The target was a bacterial DUF86 domain-containing protein.

Target sequence: MSIRHDRDLLEDIISSIEKIESYCEELNYSEFLNDSKTQDAIIRNKEIIGEAVSRVSIELKDNHPEIPWNNIKGTRNRLIHDYSGVNLDILWNIVKDDLPDLYLKITKIK

Starting nanobody, numbered sequentially along the chain: QVQLVESGGGLVQAEGSLRLSCLVSGDYPGSIFMGWYRQAPGKQREFVARISNIGRTSYADSVRGRFTISKDNSKKTLYLQMGSLQPEDTAVYYCRLRARGPYWGQGTQVTVSS

In silico complex, binder last:
């Protein structure tokens, strides 16, 4: 097990959340619904987050039970399965609620 | 509870400089972004600059190259260094902290005379 690999994965998660938040800064919900390029960029970065989370060591996850590791992975899988019928309300709520919460928790890991 | 208090505004001549400060007090929740917005009379509030927790900065096109955002985590203070000021920069400037939800300051007036 390598603590350096976990740190790289956490940095990927942090960077991808920051990208999503920067894409959505200044967007209201109506503008988001009409911006398919931003929607695609968000989905791509959400996939990167889910992949990084799946690779974080069990040791780190056990040391940080406050982070909803399984919910993050499950959300990624739901979005993949629902792609032809993506619920943009769900995507928007992930961006506005789940990702900020995850970000603030992840950045506290030393 | 978190409070944001802006200071450093005032009257300045065109081509002049000002440095705005925003003190974060109370129970600091951490941040994703901290930033500055401004609102001129009769206009919508607009983005000026932001800085992420890891130091990534972004600027509105209208201020790029003239304004610099920075922060001092030990003082819990966000800064906006404004240079080459023009009359169109006249506005109330608001500090914003983006955590789970947004927090706003009360604003500080900047007036640039010709």
């Amino acid at each position: 097990m390598s603590i350096r690999h976990d740190r790289d994965l956490l940095e990927d998660i942090i960077s991808s959340i920051e990208k999503i938040e920067s894409y959505c800064e200044e967007l209201n919900y109506s503008e988001f619904l009409n911006d398919s390029k931003t929607q695609d960029a968000i989905i791509r970065n959400k996939e990167i987050i889910g992949e990084a989370v799946s690779r974080v060591s069990i040791e780190l996850k056990d040391n940080h039970p406050e982070i909803p590791w399984n919910n993050i992975k499950g959300t990624r899988n739901r979005l993949i399965h629902d792609y032809s019928g993506v619920n943009l309300d769900i995507l928007w709520n992930i961006v506005k609620d789940d990702l900020p919460d995850l970000y603030l928790k992840i950045t506290k890991i030393k | 509870q978190v409070q944001l208090v802006e200071s450093g505004g005032g009257l300045v001549q065109a081509e002049g400089s000002l440095r705005l400060s925003c003190l974060v007090s109370g129970d600091y929740p951490g941040s994703i972004f901290m930033g500055w917005y401004r609102q001129a009379p009769g206009k919508q509030r607009e983005f000026v600059a932001r800085i992420s927790n890891i130091g990534r900065t972004s600027y509105a096109d209208s201020v790029r190259g003239r304004f610099t955002i920075s922060k001092d985590n030990s003082k819990k203070t966000l800064y906006l260094q404004m240079g080459s000021l023009q009359p169109e920069d006249t506005a109330v400037y608001y500090c914003r902290l983006r955590a789970r939800g947004p927090y706003w300051g009360q604003g500080t007036q900047v007036t640039v005379s010709s």

All structures and binding effects here were computed, not measured, so even the plausible ones remain predictions.

The first mutant, Ile32Leu with Arg50Asp, was predicted to bind far worse than the starting nanobody, which remained the incumbent. Ile32 in CDR1 had rested against the target's Glu21, Pro100 and Tyr103, and Arg50 in CDR2 against its Ser22 and Glu25. The mutant could not be placed reliably, perhaps because aspartate brought negative charge toward a glutamate.

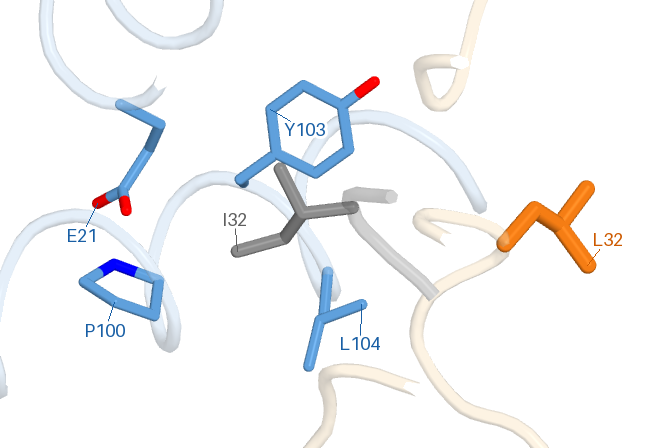
Ile32Leu, overlaid on the earlier pose near target Glu21, Pro100 and Tyr103, with the old side chain gray, the new one orange and target residues blue. The close-ups each come from a single predicted structure, whose polar contacts are dashed; the text goes by what most predictions agree on, which may be fewer bonds.

Ser31Met with Arg100Trp was predicted to bind worse. Ser31 in CDR1 and Arg100 in CDR3 had only grazed the target around Leu104. Such faint contacts did not explain the loss, and the mutant's position was uncertain.

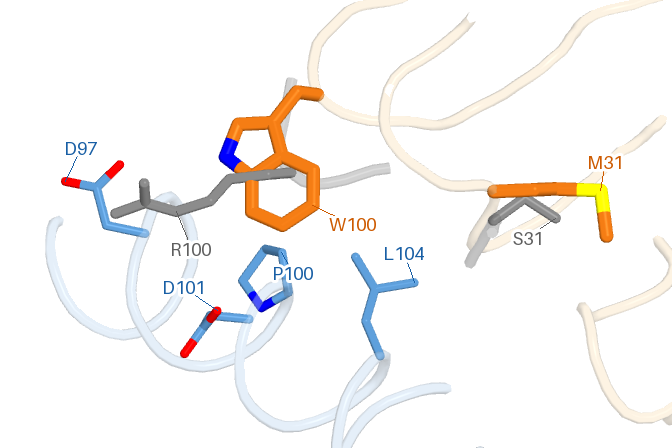
Arg100Trp and Ser31Met with target Asp97, Pro100, Asp101 and Leu104.

Two CDR2 mutations, Asn53Gln and Ile54Val, were predicted to improve binding and became part of the incumbent. Gln53 kept the packing against target Tyr103, while Val54 met target Ile14 instead of Glu18, plausibly a better partner for a hydrophobic side chain. The binder's Arg56 also gained a salt bridge to target Glu11.

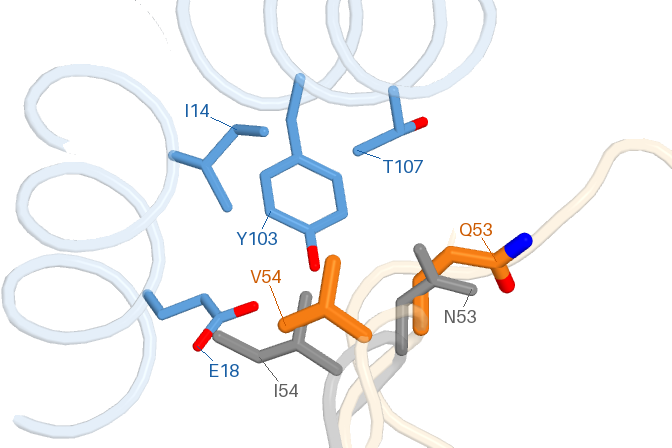
Ile54Val and Asn53Gln with target Ile14, Glu18 and Tyr103.

Val54Lys with Arg98Tyr was predicted to bind far worse and yielded no trustworthy complex. A charged residue replaced the hydrophobic partner of target Ile14, and CDR3 gave up the arginine that had formed a salt bridge with target Glu21. Either change could have been costly.

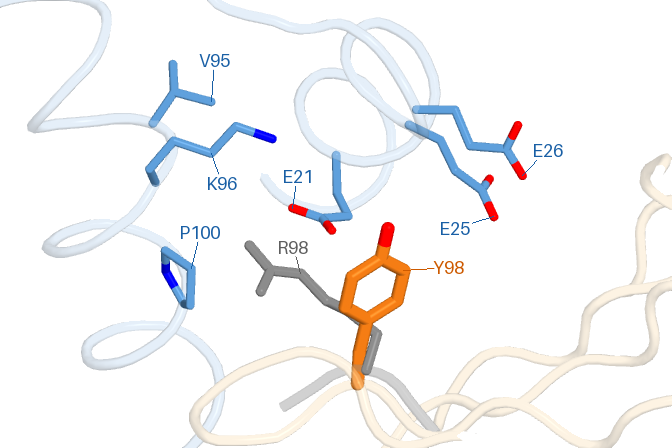
Arg98Tyr, overlaid on the earlier pose near target Glu21, Glu25 and Lys96.

For Val54Leu with Arg100Tyr, the prediction was worse binding. Leu54 still lay against target Ile14, and Tyr100 added a hydrogen bond to target Asp101 and packing on Leu104. The framework residue Tyr37 also gained a hydrogen bond to target Glu26, so the contacts did not account for the decline.

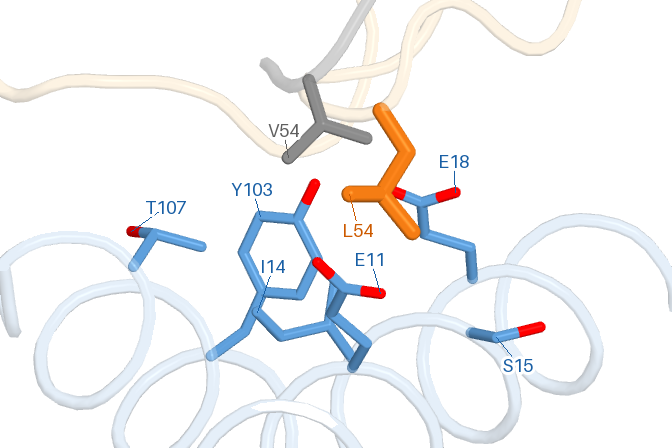
Val54Leu with target Ile14, Ser15 and Glu18.

Phe33Gly with Arg100Gln was predicted to bind far worse, with no dependable placement on the target. The ring of Phe33 in CDR1 had covered target Glu18, Glu21 and Ser22. Removing it probably left a gap, a likelier cause than changing the lightly engaged Arg100.

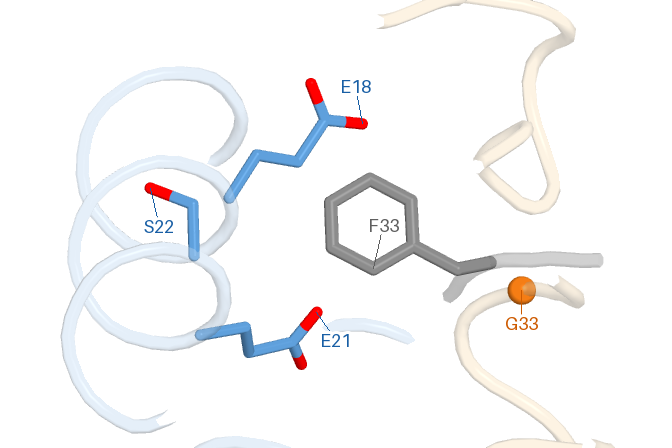
Phe33Gly with target Glu18, Glu21 and Ser22.

Gly30Phe with Arg56His left predicted binding about the same, and the incumbent stayed. Phe30 brought CDR1 new packing against target Tyr103 and Leu104. However, His56 offered a hydrogen bond and packing at target Glu18 in place of arginine's salt bridges to Glu11 and Glu18, and Val54 lost touch with target Ile14. Gains and losses may have cancelled.

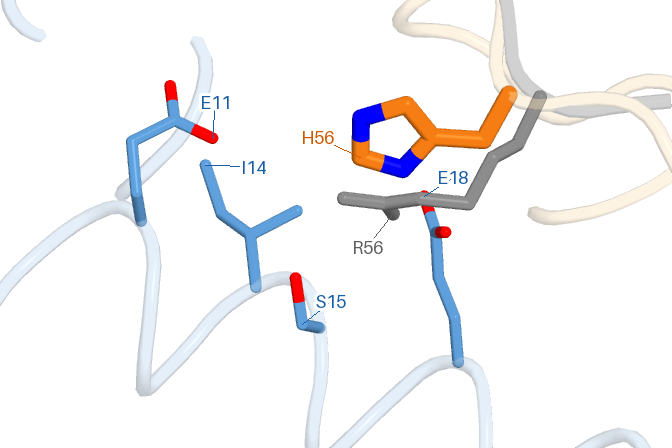
Arg56His with target Glu11, Ile14 and Glu18.

Combining Ser52Asp and Arg98Thr gave a mutant predicted to bind far worse, whose orientation was unresolved. Ser52 in CDR2 had hydrogen-bonded to target Glu18, which would be expected to repel an aspartate. Threonine, meanwhile, could not reproduce the salt bridge from Arg98 to target Glu21.

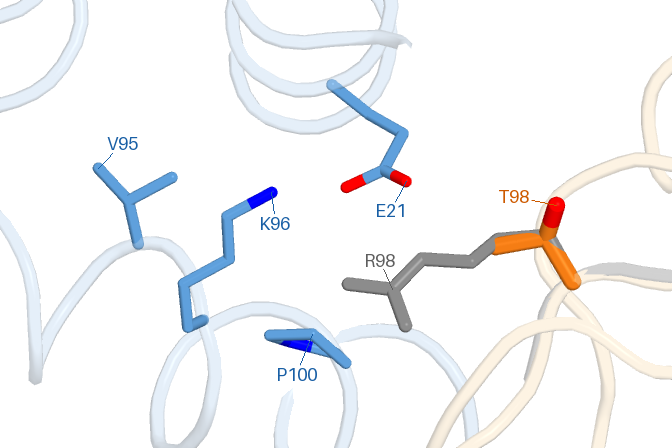
Arg98Thr, overlaid on the earlier pose near target Glu21, Val95 and Lys96.

Gly30Asp with Arg98Phe was predicted to bind far worse. Asp30 pressed against target Leu104, a hydrophobic neighbour offering nothing to its charge. Phe98 lay against target Glu25, abandoning the packing and salt bridge that arginine had made with Glu21. Both changes may have contributed.

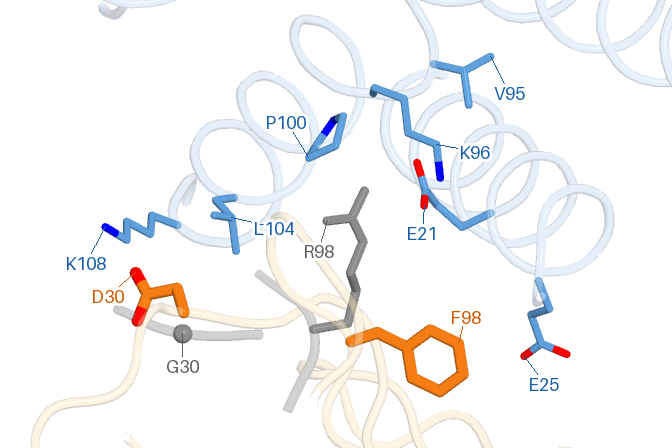
Arg98Phe and Gly30Asp with target Glu21, Glu25 and Leu104.

The mutant carrying Arg50Gly and Arg100Met was predicted to bind far worse and could not be positioned with confidence. Glycine erased the salt bridge from Arg50 to target Glu25, whereas Arg100 had merely brushed the target. Together with the Arg50Asp mutant, this suggested that position 50 needed its positive side chain.

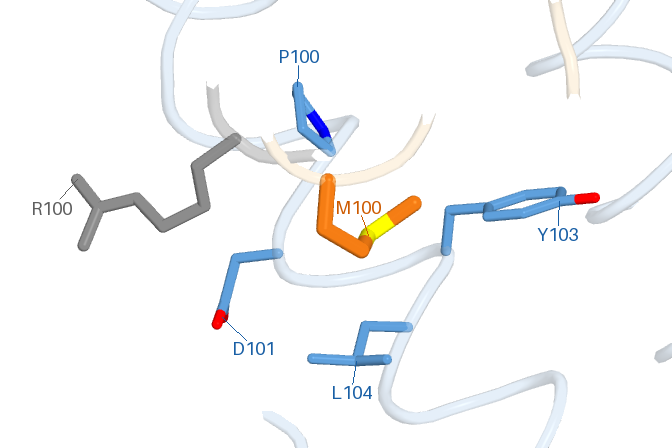
Arg100Met with target Pro100, Asp101 and Leu104.

Pro29Val with Arg100His made little difference to predicted binding and was not kept. In CDR1, position 29 traded a faint contact with target Leu104 for one with Lys108. His100 settled against target Asp101, with no evident net benefit.

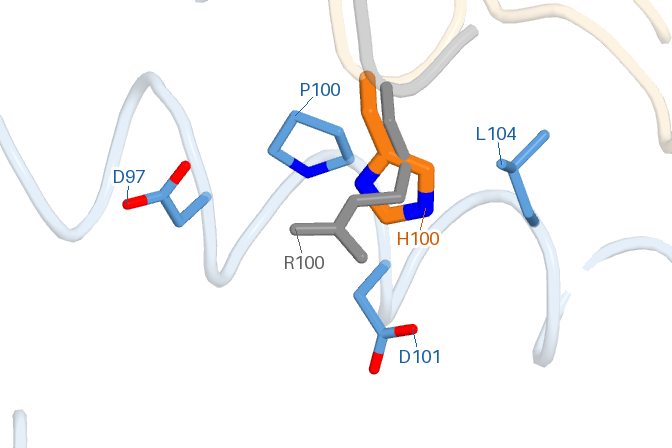
Arg100His with target Asp97, Pro100 and Asp101.

With Phe33Leu and Ser52Asp, the nanobody was predicted to bind far worse, and no reliable arrangement emerged. Leucine offered less surface than the ring that had spanned target Glu18, Glu21 and Ser22, while aspartate again replaced a hydrogen-bond donor beside Glu18 with a like charge.

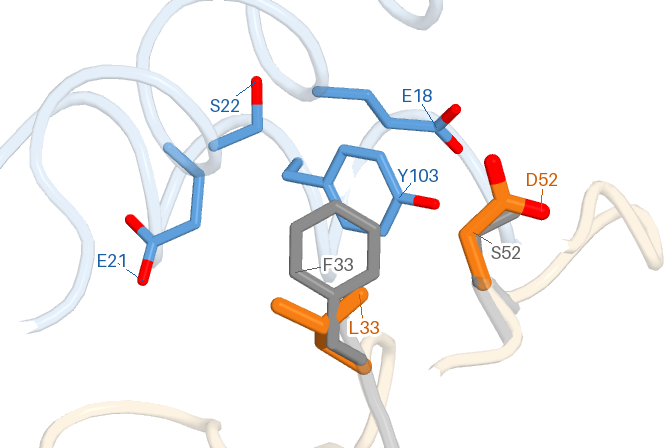
Phe33Leu and Ser52Asp, overlaid on the earlier pose near target Glu18, Glu21 and Ser22.

Val54Gly with Arg98Lys was predicted to bind about as well as the incumbent, which was retained. Lysine preserved the salt bridge to target Glu21. Gly54 made no lasting contact, and Ser52 lost its hold on target Glu18, so neither of those CDR2 contacts appeared indispensable.

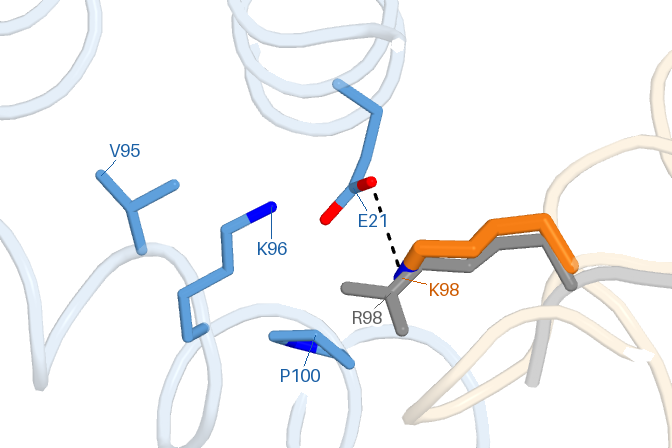
Arg98Lys with target Glu21, Val95 and Lys96.

Pairing Ser52Gly with Arg98Lys led to worse predicted binding. Lys98 again bridged to target Glu21, but Gly52 only skimmed Glu18, and Arg56 exchanged its salt bridge to target Glu11 for a hydrogen bond to Ser15. New backbone hydrogen bonds from Ile32 and Gln53 to target Tyr103 apparently did not compensate. Since the preceding mutant had tolerated Lys98, suspicion fell on Gly52, perhaps through a change in the loop's shape.

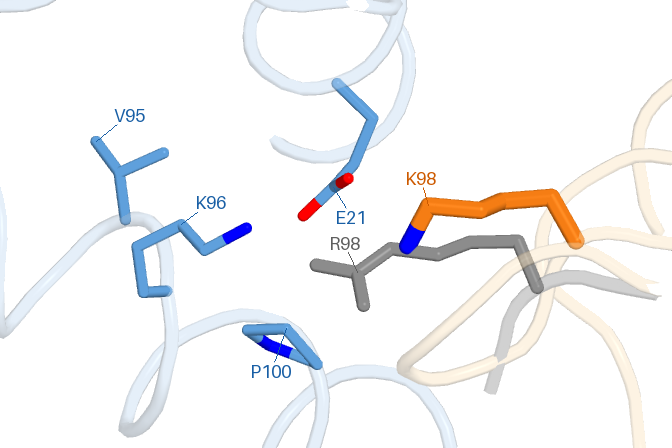
Arg98Lys with target Glu21, Lys96 and Pro100.

Pro29Asp with Pro102Thr was predicted to bind far better and became the incumbent. Where Pro29 had just brushed target Leu104, Asp29 formed a salt bridge with Lys108, a plausible source of the gain. Position 102 in CDR3 made no stable contact before or after, but Arg100 now leaned on target Leu104, so replacing that proline may have helped indirectly.

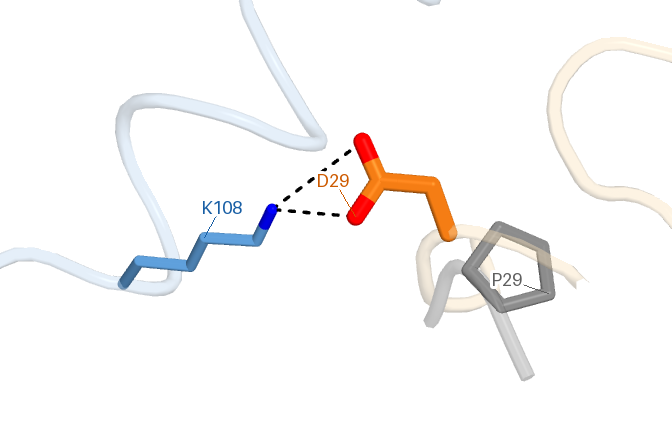
Pro29Asp with target Lys108.

Ser31Phe with Arg98Leu was predicted to bind better, and both mutations were carried forward. Phe31, like serine, only grazed target Tyr103 and Leu104. Leu98 gave up the salt bridge to target Glu21 but packed against that residue, and Tyr37 gained packing on target Glu26. Position 98 therefore did not require a charge in this setting. Leucine may have fitted against the hydrocarbon part of the glutamate better than tyrosine, threonine or phenylalanine, though each came with a different second mutation.

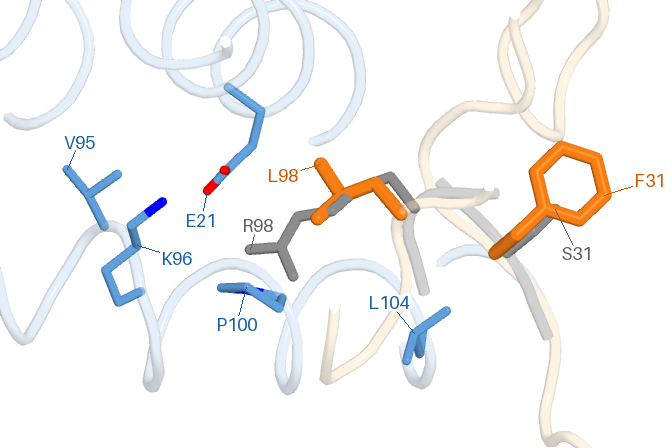
Arg98Leu and Ser31Phe with target Glu21, Lys96 and Leu104.

Ser52Pro with Arg96Lys was predicted to bind far worse. In CDR3, Lys96 kept the salt bridge to target Glu25 and added one to Glu26, but lacked arginine's packing. Pro52 touched target Glu18 without serine's hydrogen bond. Although the backbone of Gly55 now bonded to that glutamate, Arg56 lost its salt bridge there, and Tyr37 its packing on target Glu26. Proline may have distorted CDR2.

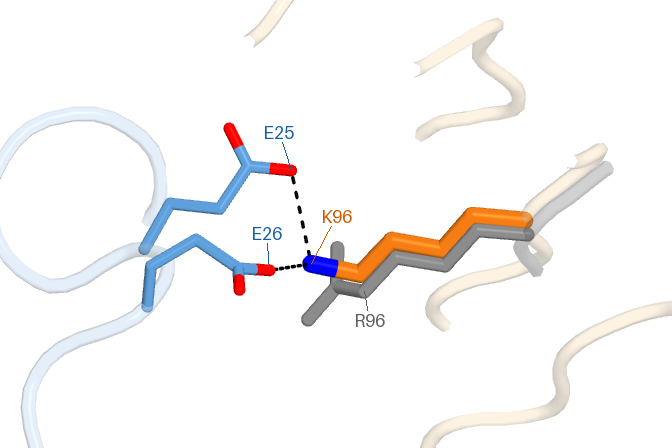
Arg96Lys with target Glu25 and Glu26.

The best design carried Pro29Asp, Ser31Phe, Asn53Gln, Ile54Val, Arg98Leu and Pro102Thr. It had a confidently modelled interface and was predicted to bind far better than the starting nanobody.

Final sequence: QVQLVESGGGLVQAEGSLRLSCLVSGDYDGFIFMGWYRQAPGKQREFVARISQVGRTSYADSVRGRFTISKDNSKKTLYLQMGSLQPEDTAVYYCRLLARGTYWGQGTQVTVSS

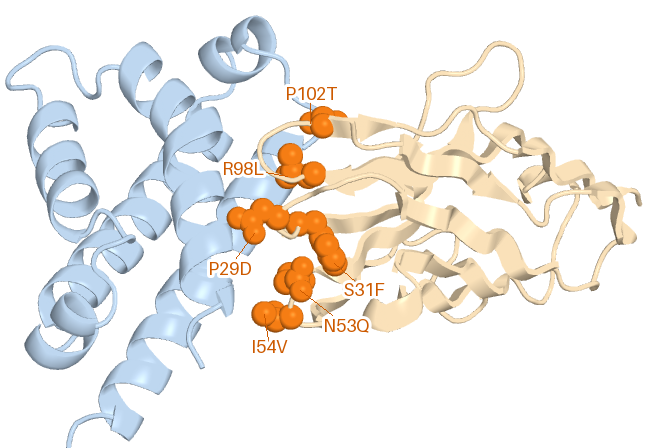
The whole final complex, with the target pale blue, the binder pale orange and side chains that differ from the start as orange spheres.

The predictions favored a binder that met this largely acidic helical surface with positive charges and hydrogen-bond donors. Arg50, Arg96 and Tyr37 engaged target Glu25, Ser52 and Arg56 engaged target Glu18, and Arg100 paired with target Asp101. Target Lys108 invited the opposite charge, supplied by Asp29.

Close packing carried the rest: the ring of Phe33 over target Glu18, Glu21 and Ser22, Ile32 against target Glu21, Pro100 and Tyr103, and Gln53 against Tyr103. Valine at 54 suited target Ile14 but was dispensable, while position 98 accepted leucine or a long positive side chain at target Glu21.

The predictions argued against acidic residues at binder positions 50 and 52, shrinking Phe33 or Arg50, glycine or proline at 52, and aromatic residues or threonine at 98. Because mutations always came in pairs, these preferences remained inferences about the individual positions.